# Designing a helical minibinder against bacterial ribosomal protein bL9

Target, large ribosomal subunit protein bL9: MQVIMTATGEVKQVPNGYARNYLLPHKLATAATPEAIVQADAQQAQRAADQAAQQSVYSALAAKVAGTTVTYEVKASEAGRLFRAVHAEDIVGQLQSQGIVVPALSVTVPPIKQVGAYEATLRLPDQPACHFTVTIIAQ

Starting binder, 69 residues: GPSSAERAQAAEDFLEIQEEVVSEVLRRGLSRRARRRAMRRALRRVFKRRRLPKSNLRIFRKVLKRHFQ

Structure prediction before any mutation:
Amino acid sequence: MQVIMTATGEVKQVPNGYARNYLLPHKLATAATPEAIVQADAQQAQRAADQAAQQSVYSALAAKVAGTTVTYEVKASEAGRLFRAVHAEDIVGQLQSQGIVVPALSVTVPPIKQVGAYEATLRLPDQPACHFTVTIIAQ
Amino acid sequence: GPSSAERAQAAEDFLEIQEEVVSEVLRRGLSRRARRRAMRRALRRVFKRRRLPKSNLRIFRKVLKRHFQ
Repeated sequence: MQVIMTATGEVKQVPNGYARNYLLPHKLATAATPEAIVQADAQQAQRAADQAAQQSVYSALAAKVAGTTVTYEVKASEAGRLFRAVHAEDIVGQLQSQGIVVPALSVTVPPIKQVGAYEATLRLPDQPACHFTVTIIAQ
Repeated sequence: GPSSAERAQAAEDFLEIQEEVVSEVLRRGLSRRARRRAMRRALRRVFKRRRLPKSNLRIFRKVLKRHFQ
């Protein structure tokens, strides 16, 4: 018996007893009429197209950030110690000031307490992690 | 669905307009709720002005929403 899975919209061939006694009564699937199959296929194609479009946007954003250097001037002691640690959210703000807008939680870096160069990681949905450099210099 | 070329163009369009939309919204000093409304309005205005494919509006809105979380 063909059914359309409610959670995914996927058309599946399943055993008749499984459909009749479990999937259909619990509304975990619906009957796969010709009209319902056409609608389910169209919805699934739309979701796939949306995911591909989103992936393209995030891929382009990652490519724009990957391998770049973000310079951040902060107050430091003579020994180069920062008076306040620099966190990921500060780096997101610095990127934004340079015209590169990323999600607030997409950047990972250990708290930075010393001037120097550090590797930061950008993680976007469905993208490999990419890396960029944060250079902290004394004001 | 959109071709590979159409997806590449949408990605370039996104990078070009995201700074404009986010900067406009953040410059105004709004509350979080008001920023989301302003973002949606700014995005629709930019789509109309640049004659961008309206089919991309949903995806751009979804992506930009993550920037304001």

The site combined a helical face of the target, from Q46 to K64, with Q96 and S97 on another helix, the loop from G99 to A104, and P125. The starting binder met it with helices 1 and 3, placing mostly nonpolar side chains on target V57, L61 and V101, and charged ones beside target D50 and Q54.

All structures and binding effects here came from computed models of the complex, with nothing measured. Each mutant was compared with the parent sequence, meaning the best design up to that point. Substitutions always refer to the binder.

## Helices 1 and 3 across the site

The first mutant, R7->K, Q18->T, I59->N and V63->S, was predicted to bind far more weakly. It had no reliable docked model. Binder I59 had rested on target D50, A53 and Q54, and V63 on target V57 and Y58. Making both polar plausibly removed hydrophobic burial, though the substitutions at 7 and 18 could also have contributed.

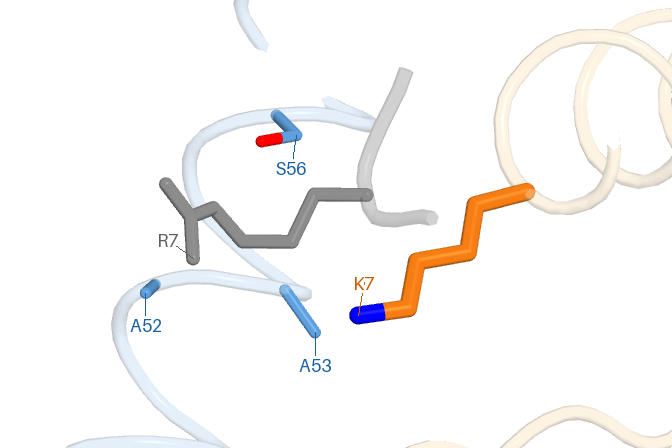
R7->K, overlaid on the parent's pose near target A52, A53 and S56, with the old side chain gray, the new one orange and target residues blue. In every panel, a dashed line is a polar contact in that particular model; the text goes by what most predictions agree on, which may be fewer bonds.

V22->A alone was predicted to be tolerated, with essentially no change. Alanine still reached target V101, and binder H67 gained a hydrogen bond to that residue's backbone. Valine's extra bulk seemed dispensable, but the parent sequence stayed.

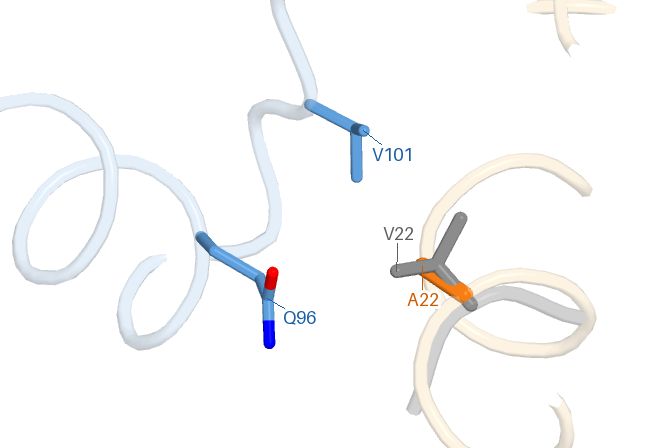
V22->A beside target Q96 and V101.

Combining F14->L, L15->M, K62->R and H67->M was predicted to impair binding severely. Binder F14 and L15 had covered target V57, A60 and L61, K62 had hydrogen-bonded to target Q54, and H67 had lain along target V101 to P103. The substitutions were mostly conservative, and with no convincing complex to inspect, the cause remained unclear.

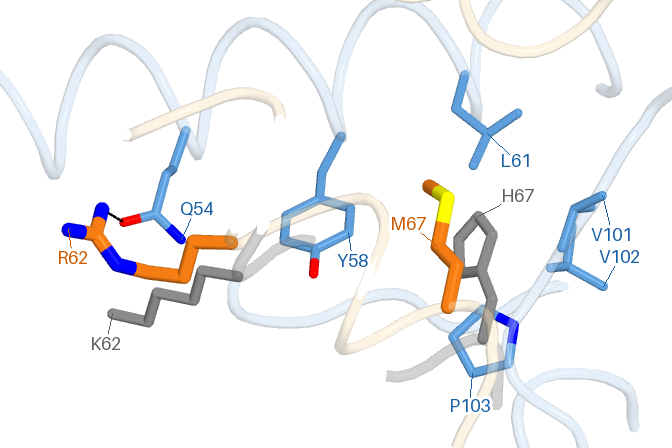
H67->M and K62->R with target Q54, Y58, L61, V101, V102 and P103.

With E19->V, P53->Q, I59->F and R66->I, the binder was predicted to bind much more weakly. It also docked differently. Position 19 moved from target G99 to Q54 and V57, while F59 only grazed target Q96. Position 66 traded its hydrogen bond to target Y58 and its proline contacts for target L61 and K64. The new nonpolar side chains may have encouraged this poorer arrangement; position 53 made no lasting contact in either model.

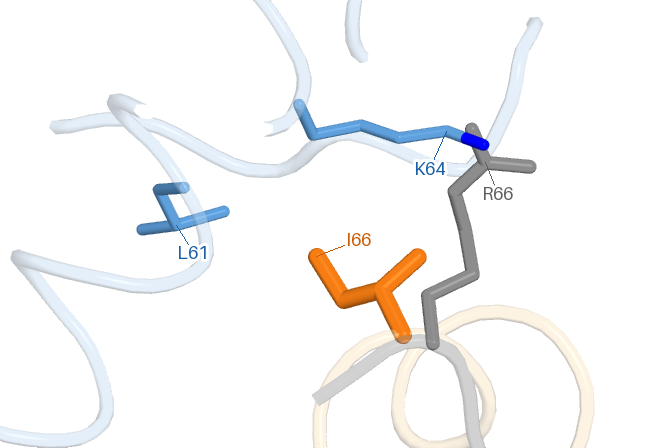
R66->I near target L61 and K64, with the old binder overlaid on the new pose.

## The binder's C-terminal end and target Q96

The set V22->A, I59->V, H67->G and F68->Y was predicted to improve binding. Binder V59 kept isoleucine's partners, target D50, A53 and Q54. G67 gave up histidine's packing on the target loop but hydrogen-bonded through its backbone to target Q96. Y68 settled against target Q96 and V101, where phenylalanine had made no steady contact, and binder L64 also reached V101.

Removing the side chain at 67 may have let this end of the binder sit closer, though no single substitution could be credited. All four were carried forward into the new parent sequence.

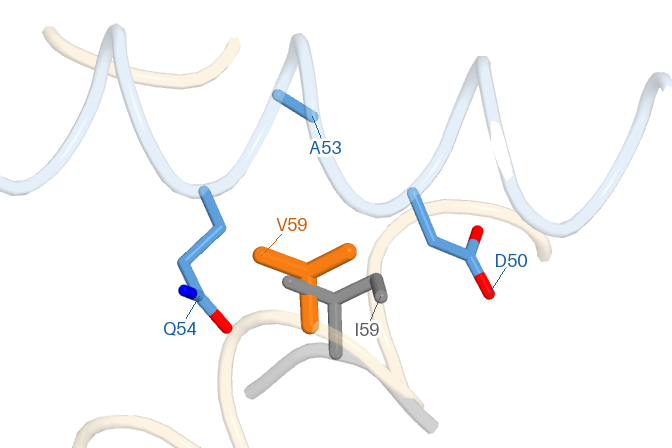
I59->V against target D50, A53 and Q54.

Q18->M, A22->I, V59->I and G67->I together were predicted to be highly damaging, and no dependable pose emerged. Methionine could not replace the side-chain hydrogen bond that binder Q18 now made to the target V101 backbone. Isoleucines at 22 and 67 may also have crowded the target loop. I59 had docked well in the starting design, making it a less likely cause.

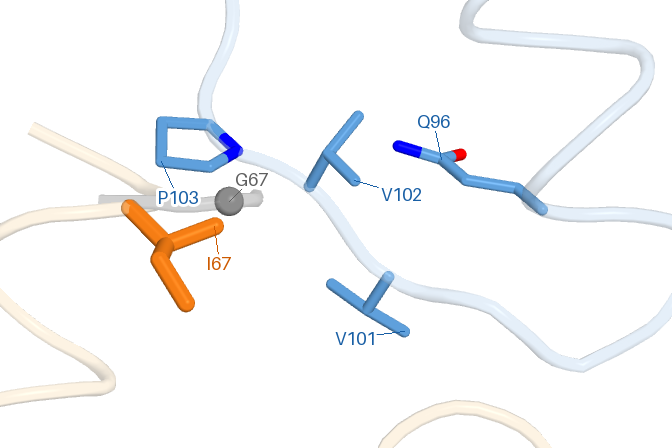
G67->I with target Q96, V101, V102 and P103.

The single substitution L26->E was predicted to be advantageous. Leucine had leaned on target Q96, whereas glutamate lay against target S97. Binder A22 now packed against target G99 as Q18 left it, and binder R66 gained contact with target P103 and a backbone-to-backbone hydrogen bond with target A104. Glutamate probably suited this polar edge better, although it formed no salt bridge and the benefit may have come from the small reseating. This mutant became the parent sequence.

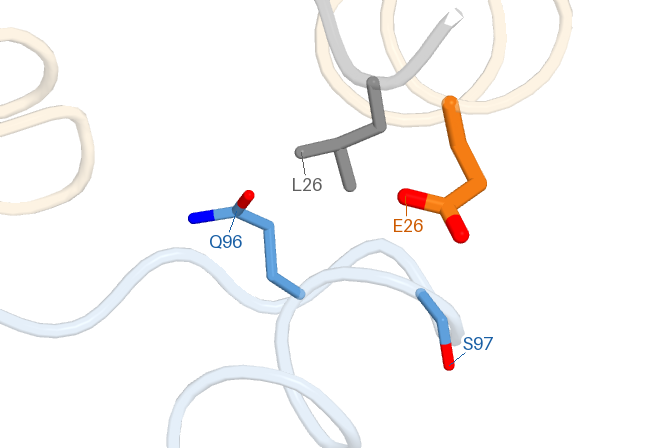
L26->E next to target Q96 and S97.

## The target's helical face and the edges of the site

A mutant carrying A10->L, F14->L, R58->Y and V63->Q was predicted to bind far more weakly. Its docking was uncertain. Binder A10, F14 and V63 had surrounded target V57, with A10 only brushing it, so that nonpolar cluster was reshaped and given a polar amide. Tyrosine also could not keep the salt bridge from binder R58 to target D50. Either change might have mattered.

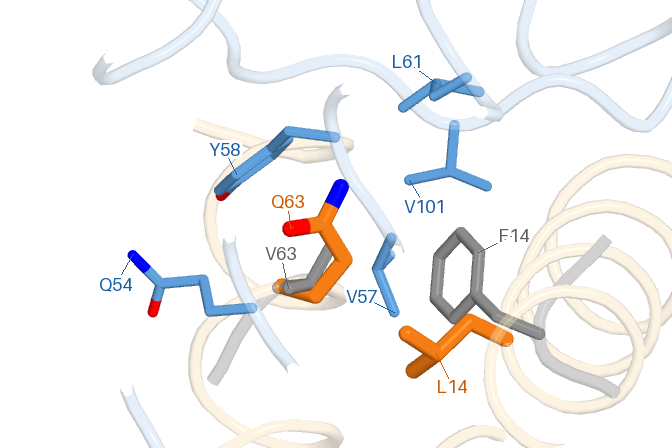
V63->Q and F14->L, overlaid on the parent's pose, with target Q54, V57, Y58, L61 and V101.

R7->G, S55->T, V63->A and L64->E were jointly predicted to impair binding greatly, leaving no trustworthy complex. Binder L64 had packed on target V101, an unfavorable neighbor for a carboxylate. Alanine at 63 offered less surface to target V57 and Y58, and glycine at 7 removed the side chain lying on target A52. Those losses seemed likelier causes than the change at peripheral position 55.

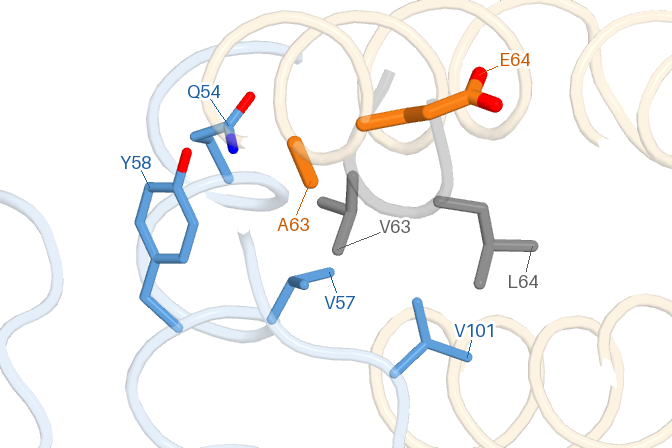
V63->A and L64->E with target Q54, V57, Y58 and V101.

E19->A was predicted to leave binding about the same. Alanine stayed against target G99 and added a hydrogen bond between the two backbones, while binder A22 and E26 lost their contacts with target G99 and S97. The acid was apparently unnecessary, but the substitution was not kept.

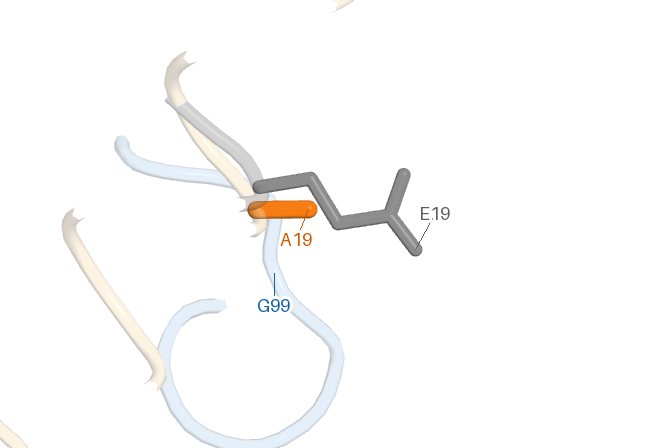
E19->A beside target G99.

For P2->V, S55->R, R58->S and R66->I, the prediction was much weaker binding. Binder V2 still touched target A49, but positions 55, 58 and 66 all disengaged. The salt bridge to target D50 went, as did the hydrogen bonds to target Y58 and A104 and the one from binder G67 to target Q96. Helix 3 appeared to have loosened, and R55 did not take over the role of R58.

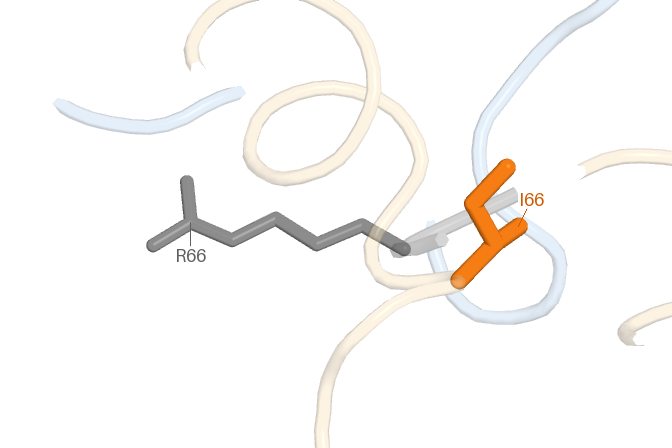
R66->I with the old binder overlaid on the new pose and no target residue close enough to draw.

## Around the target's G99 to A104 loop

The mutant with P2->I, E26->I, R58->I and G67->S was predicted to bind more weakly. Binder I2 stayed on target A49, but I58 lost the salt bridge, and I26 returned to target Q96 as leucine had done. S67 lay on target V101 to P103 instead of bonding to Q96, while binder L64 left V101 and R66 lost its bond to target A104. The earlier gains seemed partly undone, with the blame impossible to divide.

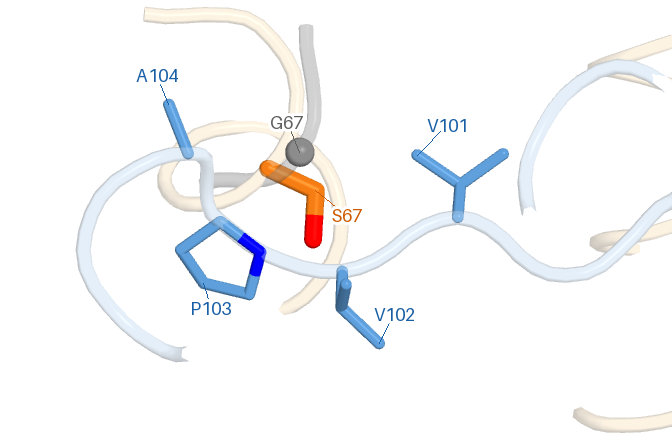
G67->S with target V101, V102, P103 and A104.

On its own, G67->F was predicted to impair binding. The ring reached target L61 and V101 to P103, but the backbone hydrogen bond to target Q96 disappeared. Binder A22, F60 and L64 also came away from target G99, V57 and V101, respectively. A side chain here probably acted as a wedge, gaining local contact at its neighbors' expense, which was consistent with the histidine, isoleucine and serine versions.

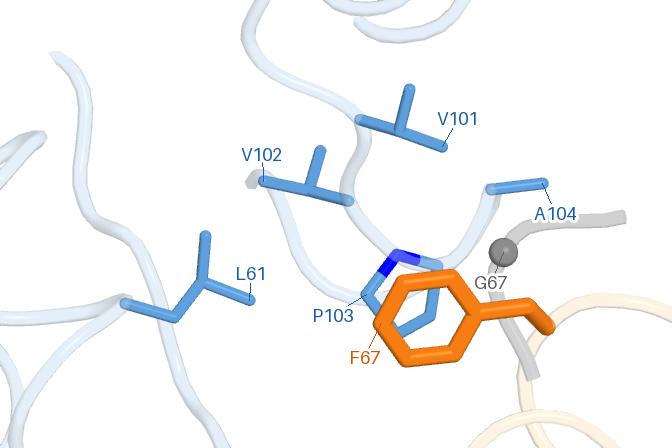
G67->F with target L61, V101, V102, P103 and A104.

Q18->W was predicted to be severely damaging by itself, and the binder no longer had a credible pose. Glutamine had hydrogen-bonded to the backbone of target V101. Its slim, flexible amide suits an exposed stretch of main chain, whereas a rigid indole probably could neither fit nor reproduce that bond.

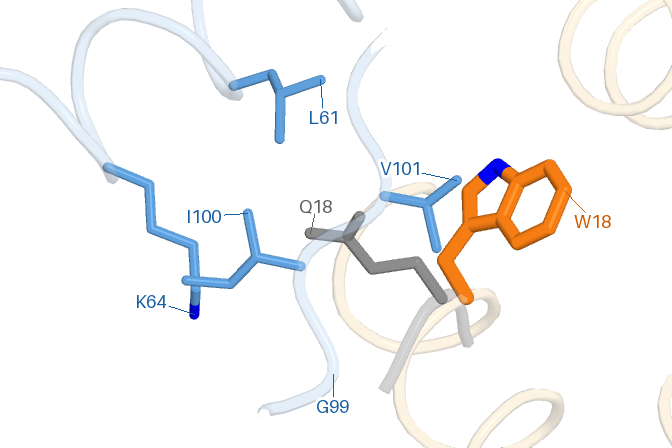
Q18->W, overlaid on the parent's pose, with target L61, K64, G99, I100 and V101.

Far weaker binding was predicted for R7->K, A10->V, Q18->D and K62->Q, again without a reliable model. Aspartate is shorter than glutamine and has no side-chain hydrogen-bond donor, so it may have failed to engage the target V101 backbone. Binder A10 and K62 had only skimmed target V57 and Q54, and R7 had rested on target A52, but their substitutions could not be ruled out.

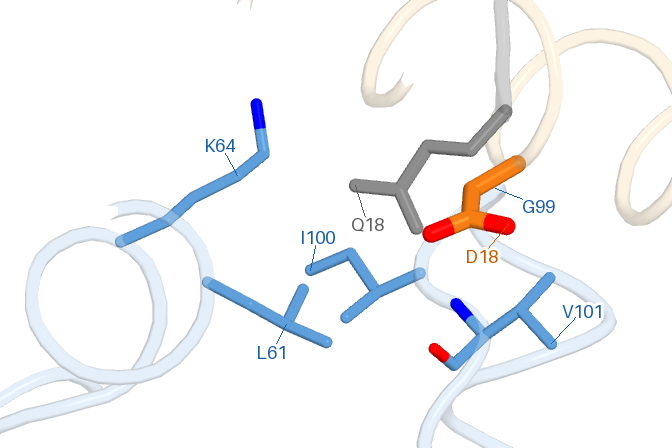
Q18->D, overlaid on the parent's pose, with target L61, K64, G99, I100 and V101.

Changing only Y68->H was predicted to impair binding sharply. Tyrosine had covered target Q96 and V101, while histidine held no steady contact. Binder G67 lost its bond to target Q96 and L15 left target L61, although binder M39 reached target V101. The smaller, more polar ring apparently could not anchor this end. Phenylalanine had not engaged in the starting design either, so an aromatic ring alone seemed insufficient.

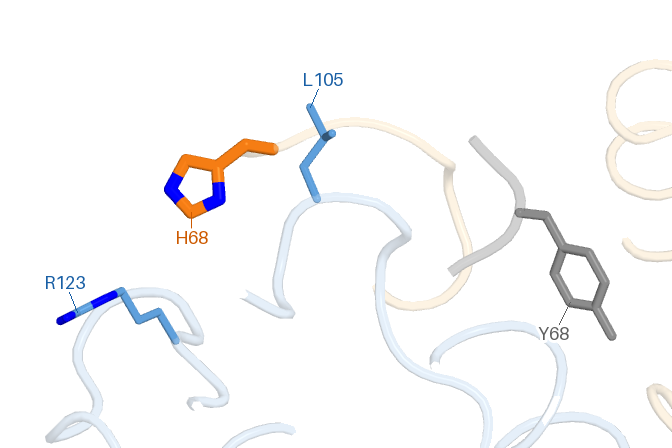
Y68->H near target L105 and R123, with the old binder overlaid on the new pose.

A22->Y, R35->N, K62->M and Y68->S gave a mutant predicted to bind much more weakly, with no well-defined docking. Serine removed the ring at 68, and asparagine was probably too short to keep the hydrogen bond from binder R35, in helix 2, to target Q96. Tyrosine at 22 may also have been too large beside target G99. None of these effects was isolated.

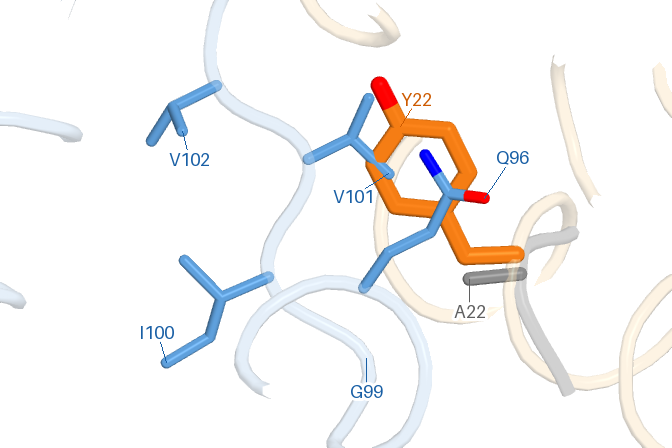
A22->Y, overlaid on the parent's pose, with target Q96, G99, I100, V101 and V102.

## Helix 3 beside target Y58

R66->A was predicted to be tolerated, with little change either way, and the parent sequence was retained. Alanine lost the hydrogen bond to target Y58 but kept the packing on target P103 and the backbone bond with target A104. The main chain therefore seemed to matter more than the guanidinium. Loss of arginine's side chain alone was thus unlikely to explain the earlier R66->I mutants.

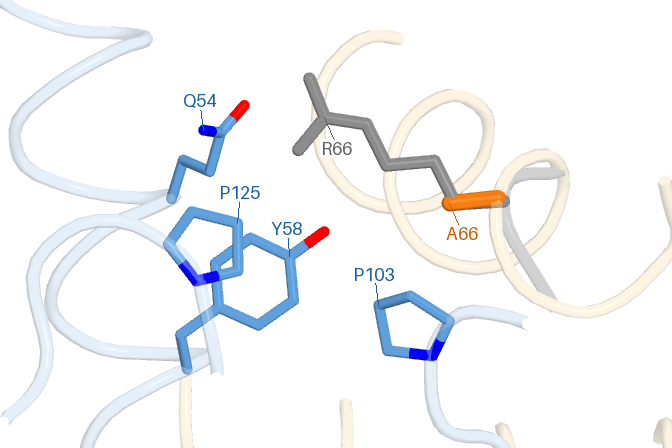
R66->A with target Q54, Y58, P103 and P125.

R35->L, R58->W, V63->L and L64->I were together predicted to be very damaging, and the complex could not be modelled with confidence. Hydrophobic residues replaced the binder arginines that had bonded to target Q96 and D50. The substitutions at 63 and 64 also altered the shapes presented to target V57, Y58 and V101. Extra hydrophobicity apparently could not compensate for lost polar pairing or a poorer fit.

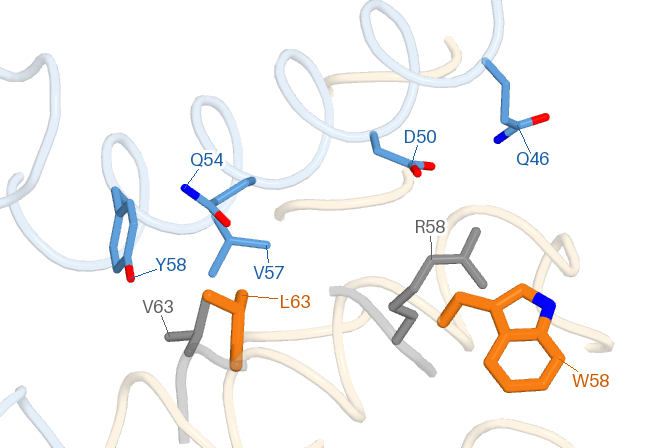
V63->L and R58->W with target Q46, D50, Q54, V57 and Y58.

## The whole interface

The best design carried V22->A, L26->E, I59->V, H67->G and F68->Y. It was predicted to bind far more tightly than the starting binder, with a confidently modelled interface.

Final binder: GPSSAERAQAAEDFLEIQEEVASEVERRGLSRRARRRAMRRALRRVFKRRRLPKSNLRVFRKVLKRGYQ

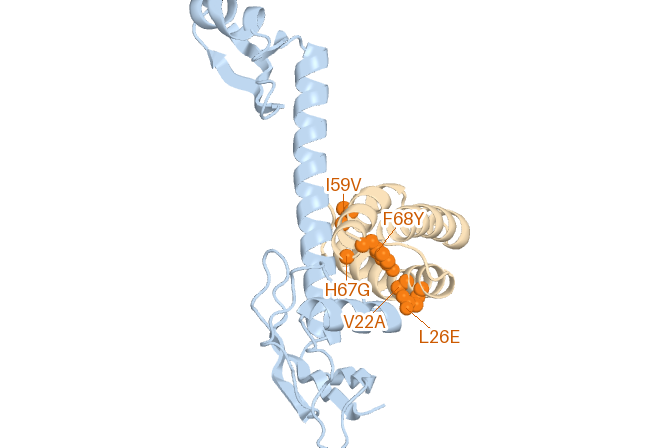
The final complex, with the target pale blue, the binder pale orange and side chains that differ from the start as orange spheres.

## What bL9 wanted from a binder

The predictions most clearly favored a close fit around target Q96 and V101. Single substitutions supported glutamine at binder position 18 to bond with the target backbone, glycine at 67 to allow a close approach, tyrosine at 68 to cover both residues, and glutamate over leucine at 26.

Along the helical face, the models favored nonpolar binder residues F14, L15, V59, F60 and V63, with L64 on target V101. Binder R58 paired with target D50, and R35 with target Q96. Evidence for these was less direct, coming from contacts or combined substitutions. Binder positions 19, 22 and 66 each tolerated alanine.

The predictions argued against bulk at 18 or 67 and a smaller polar residue at 68. More tentatively, they disfavored large side chains at 22, polar ones at 59, 63 or 64, and losing the salt bridge to target D50.